# Designing a nanobody against a SnoaL-like protein

The target is a SnoaL-like protein from *Allonocardiopsis opalescens*.

Target sequence: MMSEFNEAAVHTAVRGWYAALDRHDDVGAVLPYVVDEGFEMHMPEGVFYGRTGFLEWYERVVNTFFDEEHTVERVDVSFLGEETAKVAVRVNWQARVWEPPEPVSSWLGFDARQTWTVVWQDDSVRVRRYVIEGLEAMPGSAPL

Starting nanobody binder, numbered sequentially along the chain: EVQLVESGGGLVQAGGSLRLSCVASGINLNLYIMAWYRQPPGNERDWVATIRIFRTKYADSVKGRFTVSRDNAKNTLYLQMNSLEPEDTATYYCWDVNNNIWGQGTLVTVSS

This is the structural model for those sequences.
């Protein structure tokens, strides 16, 4: 049976994406979640373009944060055509960061609102545009 | 191979300024937590400053006088040192915190 572009496929891709990020999977295992060309990632620190931008972003993430845990709270899918969808994601992100001269790491906790544009490509859901619309600090979170 | 090379040290009179550079090869230093340390003659290495994506932190002894910055195009970390005091005399090192790589250091001597 061939995979189909439907709401279930999008939910699977969203959860798979965050699970891969939480494990700090090798970048080769994360790349299949994004399009081959035209990727954009709009983060609080700036915009990352294409494969090069994605690799740069991912390297920064895995070298900055540890004990990451994403908890997906809401995924709303709006199909824009046969091969494209807009996805509103609400996700809680927690992690730790350490920096000198601190004797211990700091806890980070944020509630994120995100908008994705996904496409159906090579029988899979792939992210073309990934936008952090907002990040709200949980009580007790250290600053970014 | 990852390497960090500091430069810009020298002799300066008290009240003067210097800018140190730390040039990286083998990594894009913009992607890593970076720090400056200094080692006064005959003493242990002391923390000076740390820089990460959204934050820079400074030791109390240098706050307001020293500034850390990055130049992504040159893959270089800078330490701008103003209002130098004789107590700032030290060998200054940059440190790639994540990879645990140190530069060779650059000597700063502040005379009275």
């Amino acid at each position: 049976m061939m995979s189909e572009f439907n709401e279930a496929a999008v939910h699977t891709a969203v959860r798979g994406w965050y699970a891969a990020l939480d494990r700090h999977d090798d970048v080769g295992a994360v790349l299949p979640y994004v399009v081959d060309e035209g990727f954009e990632m709009h983060m609080p620190e700036g915009v990352f373009y294409g494969r090069t931008g994605f690799l740069e972003w991912y390297e920064r993430v895995v070298n900055t944060f540890f004990d990451e845990e994403h908890t997906v709270e809401r995924v709303d899918v709006s199909f824009l055509g046969e091969e494209t969808a807009k996805v509103a994601v609400r996700v809680n992100w927690q992690a730790r960061v350490w920096e000198p001269p601190e004797p211990v790491s700091s806890w980070l906790g944020f509630d994120a609102r995100q908008t994705w544009t996904v496409v159906w490509q090579d029988d899979s859901v792939r992210v073309r545009r990934y936008v952090i619309e907002g990040l709200e600090a949980m009580p007790g979170s250290a600053p970014l | 191979e990852v390497q960090l090379v500091e430069s810009g040290g020298g002799l300066v009179q008290a009240g003067g300024s210097l800018r140190l550079s730390c040039v990286a090869s083998g990594i894009n230093l913009n992607l890593y937590i970076m720090a400056w340390y200094r080692q006064p003659p005959g003493n242990e290495r002391d923390w000076v400053a740390t820089i990460r994506i959204f934050r820079t932190k400074y030791a109390d002894s240098v706050k307001g006088r020293f500034t850390v910055s990055r130049d992504n195009a040159k893959n270089t970390l800078y330490l701008q040192m103003n209002s130098l005091e004789p107590e700032d005399t030290a060998t200054y090192y940059c440190w790639d915190v994540n990879n645990n790589i140190w530069g060779q250091g650059t000597l700063v001597t502040v005379s009275s």

All structures and binding changes here are computed predictions, not laboratory measurements.

## Contacts across the CDR loops

Binder N98 lies against target N63 and hydrogen-bonds to its backbone. Does N98->L tighten or loosen the modelled complex?

It loosens it, so the starting design remains the running best. The mutant has no reliable predicted placement, but leucine's side chain cannot form hydrogen bonds, which may explain the loss.

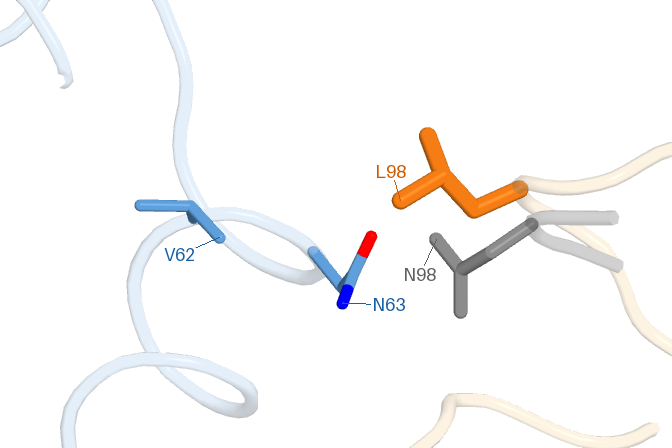
N98->L beside target V62 and N63, with the old side chain gray, the new one orange and target residues blue. In every panel, a dashed line is a polar contact in that particular model; a bond that most other predictions lack is treated as absent in the text.

Binder L31 touches target E56 and R60, while binder K57 forms salt bridges with target E99 and E102. Would L31->V with K57->R be expected to mature affinity?

Yes, predicted affinity improves, and both substitutions are carried forward. V31 meets target E59 and R60, and R57 keeps the salt bridges. Either valine's compactness or arginine's broader charged group could be responsible.

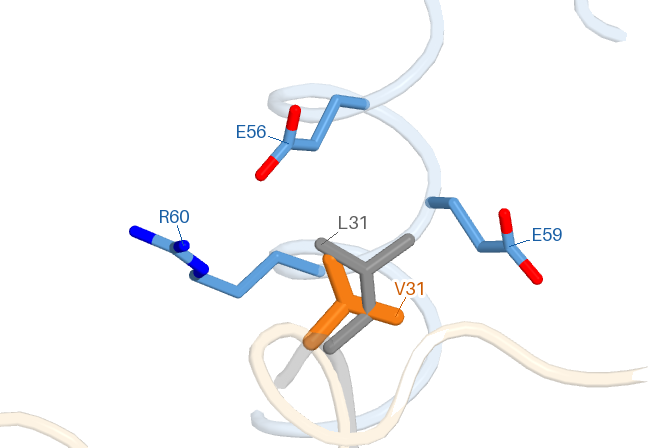
L31->V beside target E56, E59 and R60.

Binder T50 rests on target P100 and hydrogen-bonds to its backbone, while binder R57 pairs with target E99 and E102. With T50->Y and R57->L, is predicted binding stronger or weaker?

Far weaker, and the model cannot place the binder with confidence. Tyrosine may crowd the proline, and leucine has no charge to offer the glutamates.

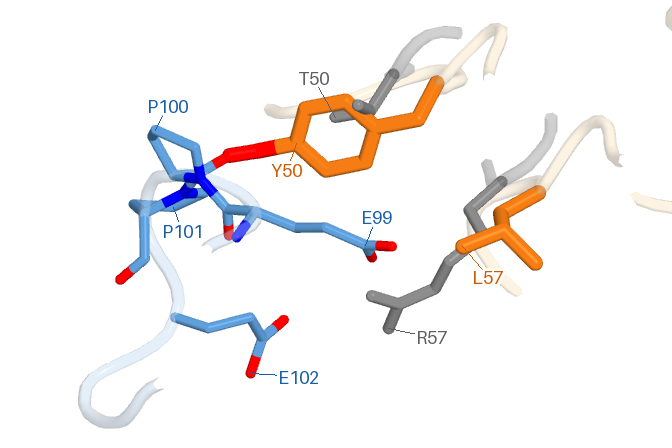
T50->Y and R57->L beside target E99, P100, P101 and E102.

## The CDR2 loop

Binder F54 sits against target P44, E45 and L144, and binder R55 against target P143. Do F54->Y and R55->Y tighten or loosen the modelled complex?

They loosen it. Y54 loses target E45 but gains a backbone hydrogen bond with L144, and Y55 still touches P143. Binder N98 gains a hydrogen bond to target T64, but binder V31 and Y32 lose target E59, and Y32 also leaves N63. The tyrosines may shift the binder at CDR1's expense.

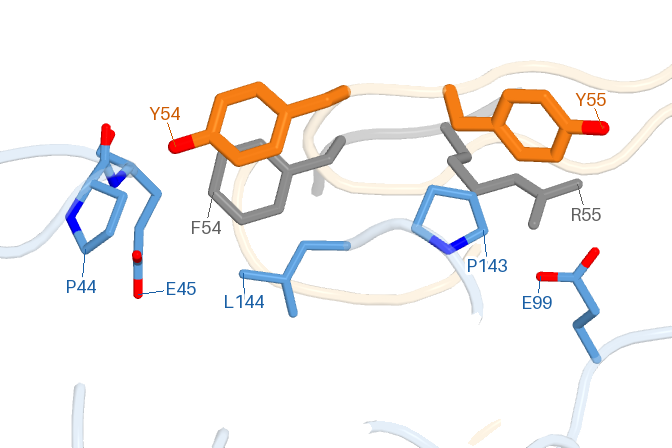
F54->Y and R55->Y beside target P44, E45, E99, P143 and L144.

Binder I53 leans on target E45 and R60. Would I53->R count as an affinity-maturing substitution in the model?

No, it erodes predicted affinity. R53 touches target F48 and R60 and no longer E45. Its positive charge lies close to that of R60, so repulsion is a likely cause.

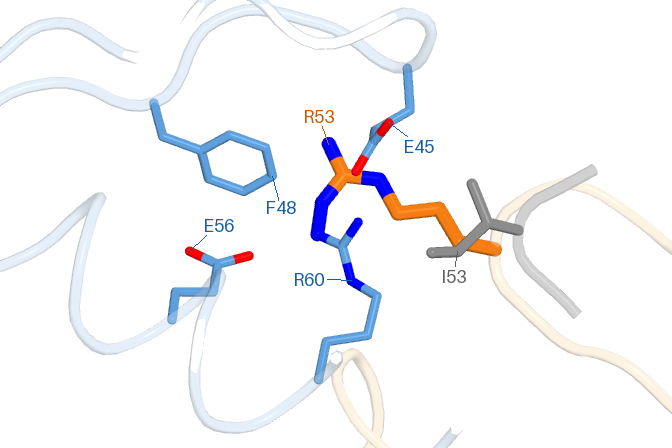
I53->R beside target E45, F48, E56 and R60.

I53->V shortens the same binder side chain against target E45 and R60. Is this mutant's predicted binding stronger or weaker?

Stronger, and V53 joins the running best. Valine touches the same residues, so the contacts do not explain the gain, though it may fit with less strain than isoleucine.

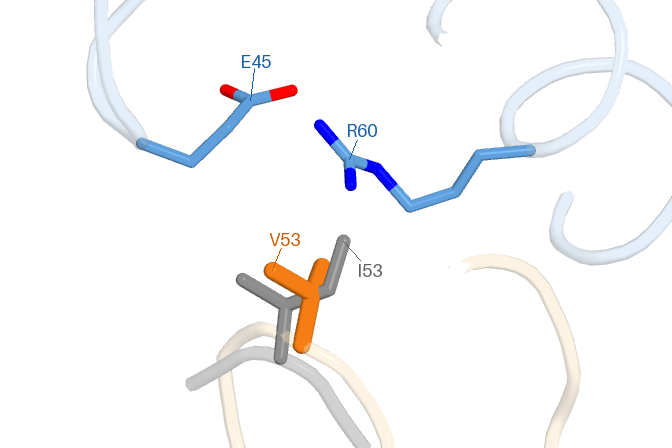
I53->V beside target E45 and R60.

In the running best, binder R52 touches target V97 and forms a salt bridge with target E99. Does R52->H tighten or loosen the modelled complex?

Neither; it is about unchanged, and R52 stays. H52 touches E99 without the salt bridge. Binder R55 gains a hydrogen bond to the backbone of target P143, while binder F54 loses target P44. The gains may offset the losses.

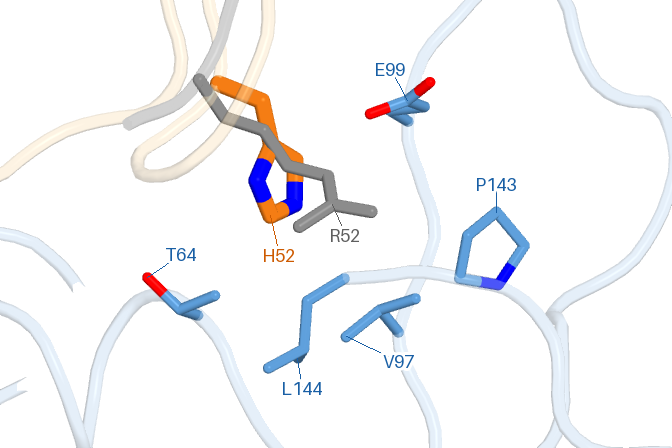
R52->H beside target T64, V97, E99 and P143.

## Around target E99

Binder I33 only grazes target N63, T64, W98, E99 and P100. Would I33->Y be expected to mature affinity?

No, predicted affinity falls sharply. No trustworthy arrangement of the complex emerges. The space around I33 is probably too narrow for an aromatic ring, however lightly isoleucine touches its walls.

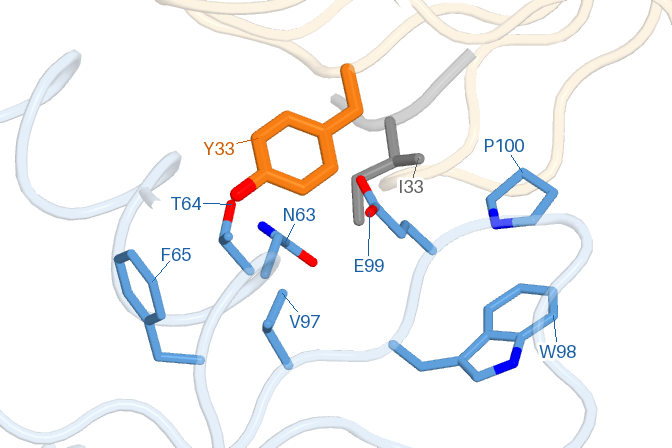
I33->Y beside target N63, T64, W98, E99 and P100.

Binder N28 barely reaches target E56, and binder I33 has the light contacts just described. With N28->D and I33->V, is predicted binding stronger or weaker?

Weaker. V33 settles against target E99, but D28 puts a negative charge near target E56, and binder V31 loses target E59. Repulsion is a plausible cause, although the valine may contribute.

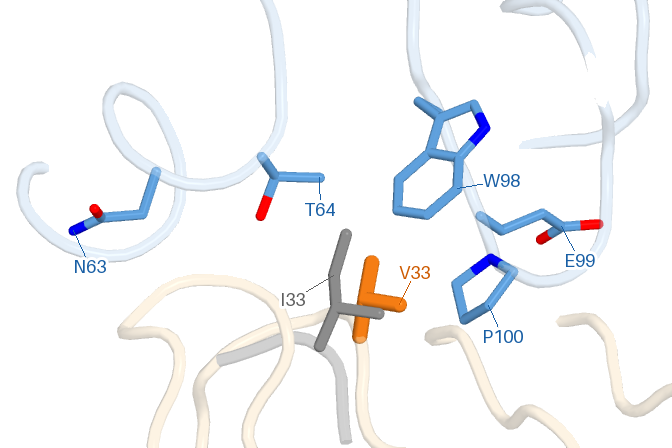
I33->V beside target N63, T64, W98, E99 and P100.

Binder R52 meets target V97 and pairs with E99, while binder F54 covers target P44, E45 and L144. Do R52->S and F54->S tighten or loosen the modelled complex?

They loosen it. S52 hydrogen-bonds to target E99, and S54 to the backbone of target L144. Binder I33 gains contact with E99, while binder V53 loses E45. The new bonds apparently cannot repay the lost packing and charge pairing.

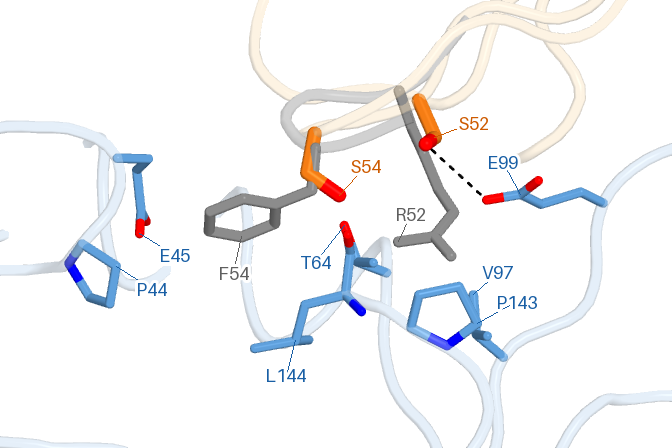
R52->S and F54->S beside target P44, E45, V97, E99 and L144.

Binder R55 forms a salt bridge with target E99 in the running best, and binder N98 hydrogen-bonds to the backbone of target N63. Would R55->N with N98->R mature affinity in the model?

No, it greatly erodes predicted affinity. N55 hardly reaches the target, and R98 touches N63 without the hydrogen bond. Either lost interaction could matter, and the latter would fit the result for N98->L.

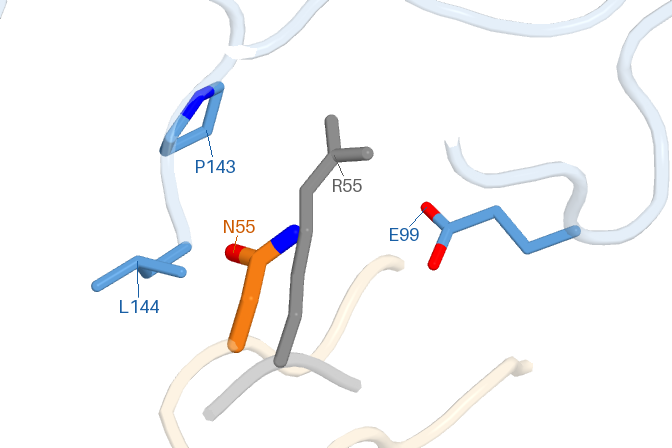
R55->N beside target E99, P143 and L144.

## The target's helix around R60 and loop around P100

Binder Y32 hydrogen-bonds to target E59 and touches N63, while binder V53 lies against target E45 and R60. With Y32->L and V53->L, is predicted binding stronger or weaker?

Far stronger, and this mutant becomes the running best. L32 only brushes target N63, but L53 adds target T64 and F65. The backbones of binder N30 and V31 now hydrogen-bond to target R60 and N63, respectively, and binder R52 presses against target E99. L53 may fill its pocket better while removing the tyrosine lets CDR1 settle closer, but neither substitution can be credited alone.

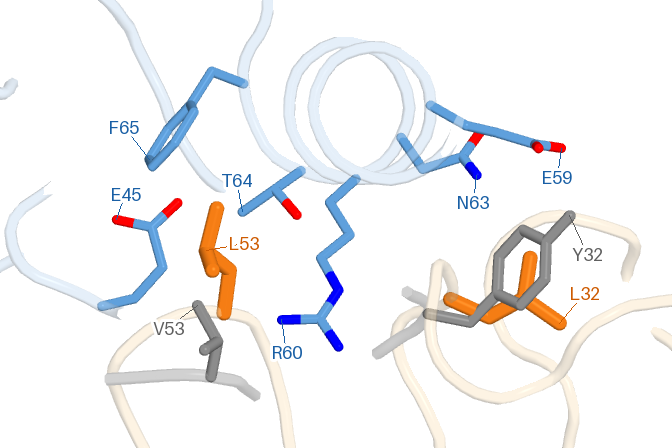
V53->L and Y32->L beside target E45, E59, R60, N63, T64 and F65.

Binder V31 now touches target E56, E59 and R60, besides its backbone bond to N63. Binder R57 still pairs with target E99 and E102. Do V31->L and R57->H tighten or loosen the modelled complex?

They loosen it greatly. L31 gains target F48 but loses E59 and the N63 bond, and H57 offers only a hydrogen bond to E99. Binder N30 loses its bond to R60, and binder L53 leaves target T64 and F65. Extra bulk on the helix and lost charge pairing are both plausible causes.

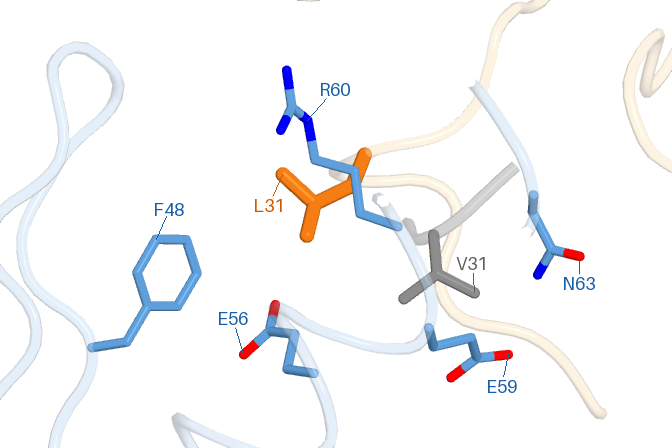
V31->L beside target F48, E56, E59, R60 and N63.

Binder I33 skims target N63, T64, W98 and P100, while binder L53 nestles among target E45, R60, T64 and F65. Would I33->V with L53->I be expected to mature affinity?

No, predicted affinity drops steeply. V33 skims only W98 and P100, and I53 misses T64 and F65. Binder Y37 and R55 also lose target P100 and L144, respectively. Isoleucine branches nearer the backbone than leucine and may fill this pocket poorly, though V33 could share the blame.

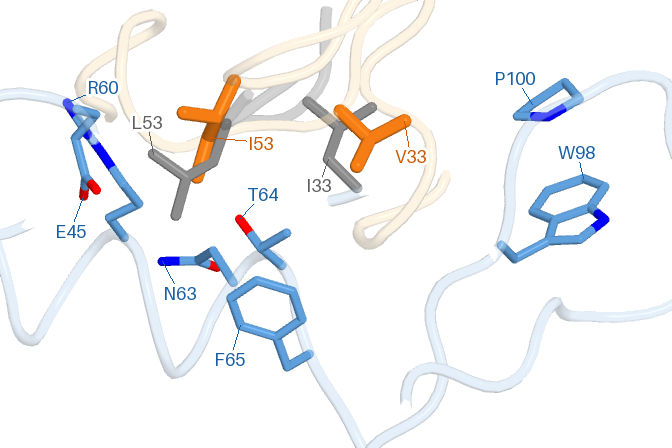
L53->I and I33->V beside target E45, R60, T64, F65, W98 and P100.

Binder V31 lies along the target helix from E56 to N63, and binder L53 meets target E45, R60, T64 and F65. With V31->L and L53->F, is predicted binding stronger or weaker?

Much weaker. L31 keeps only E56 and R60, and F53 loses E45. Binder F54 leaves target F65 and L144, and binder R52 loses its close packing with target E99. Either larger side chain may push its neighbours out of place.

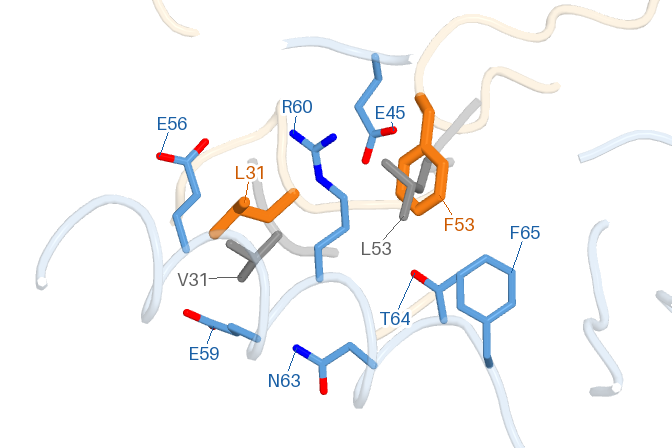
L53->F and V31->L beside target E45, E56, R60, N63, T64 and F65.

Binder V97 rests on target W98 and P100. Does V97->T tighten or loosen the modelled complex?

Neither; it is about the same, so valine stays. T97 keeps P100, and binder W95 takes over the contact with target W98. Binder N30 loses its bond to target R60, and binder T50 its packing against P100. Threonine's similar shape may explain why it is tolerated.

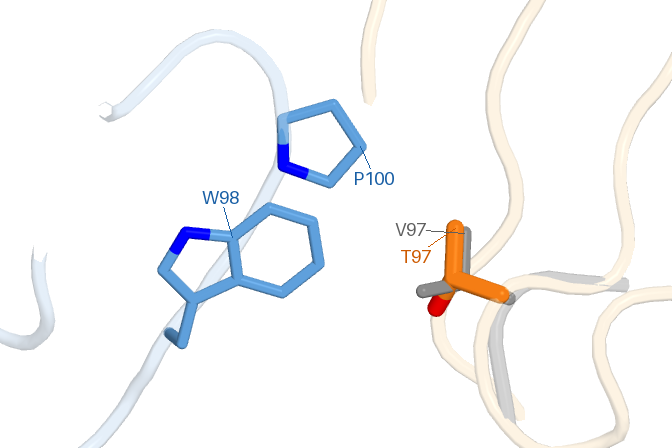
V97->T beside target W98 and P100.

## The whole interface

The best design overall carries L31->V, Y32->L, I53->L (by way of valine) and K57->R. It is predicted to bind far better than the starting design, and its interface is modelled with confidence.

Final sequence: EVQLVESGGGLVQAGGSLRLSCVASGINLNVLIMAWYRQPPGNERDWVATIRLFRTRYADSVKGRFTVSRDNAKNTLYLQMNSLEPEDTATYYCWDVNNNIWGQGTLVTVSS

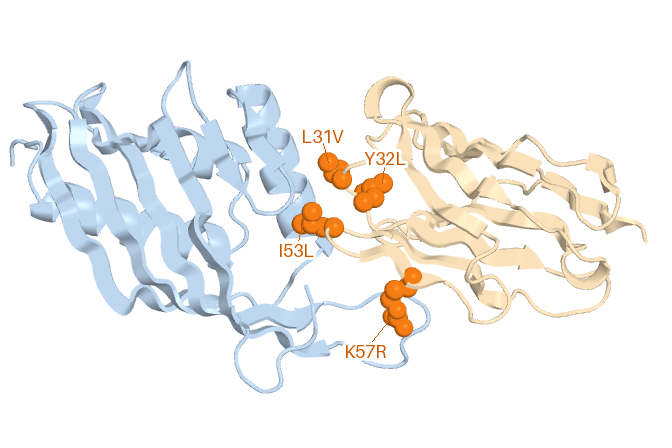
The final complex, with the target pale blue, the binder pale orange and side chains that differ from the start as orange spheres.

Along the target's helix, the predictions favor a binder with compact V31 and with L32 alongside L53. In this combination, the CDR1 backbone hydrogen-bonds to target R60 and N63, and L53 reaches target T64 and F65. Next door, binder F54 supplies a nonpolar ring for target P44, E45, F65 and L144.

At the target's acidic loop, they favor positive charge: binder R57 for E99 and E102, with R52 and R55 also engaging E99. Binder Y37, W47, W95, V97 and the small, hydrogen-bonding T50 surround target P100, while binder N98 provides an amide for the backbone of target N63. Histidine is tolerated at binder position 52, and threonine at 97.

The predictions disfavor positive charge at binder position 53, an aromatic ring at 33 and leucine at 98. Less certainly, because the substitutions come in pairs, they also argue against negative charge at 28, valine at 33, more bulk at 31 or 50, phenylalanine at 53, serine or tyrosine at 54, and loss of charge at 55 or 57.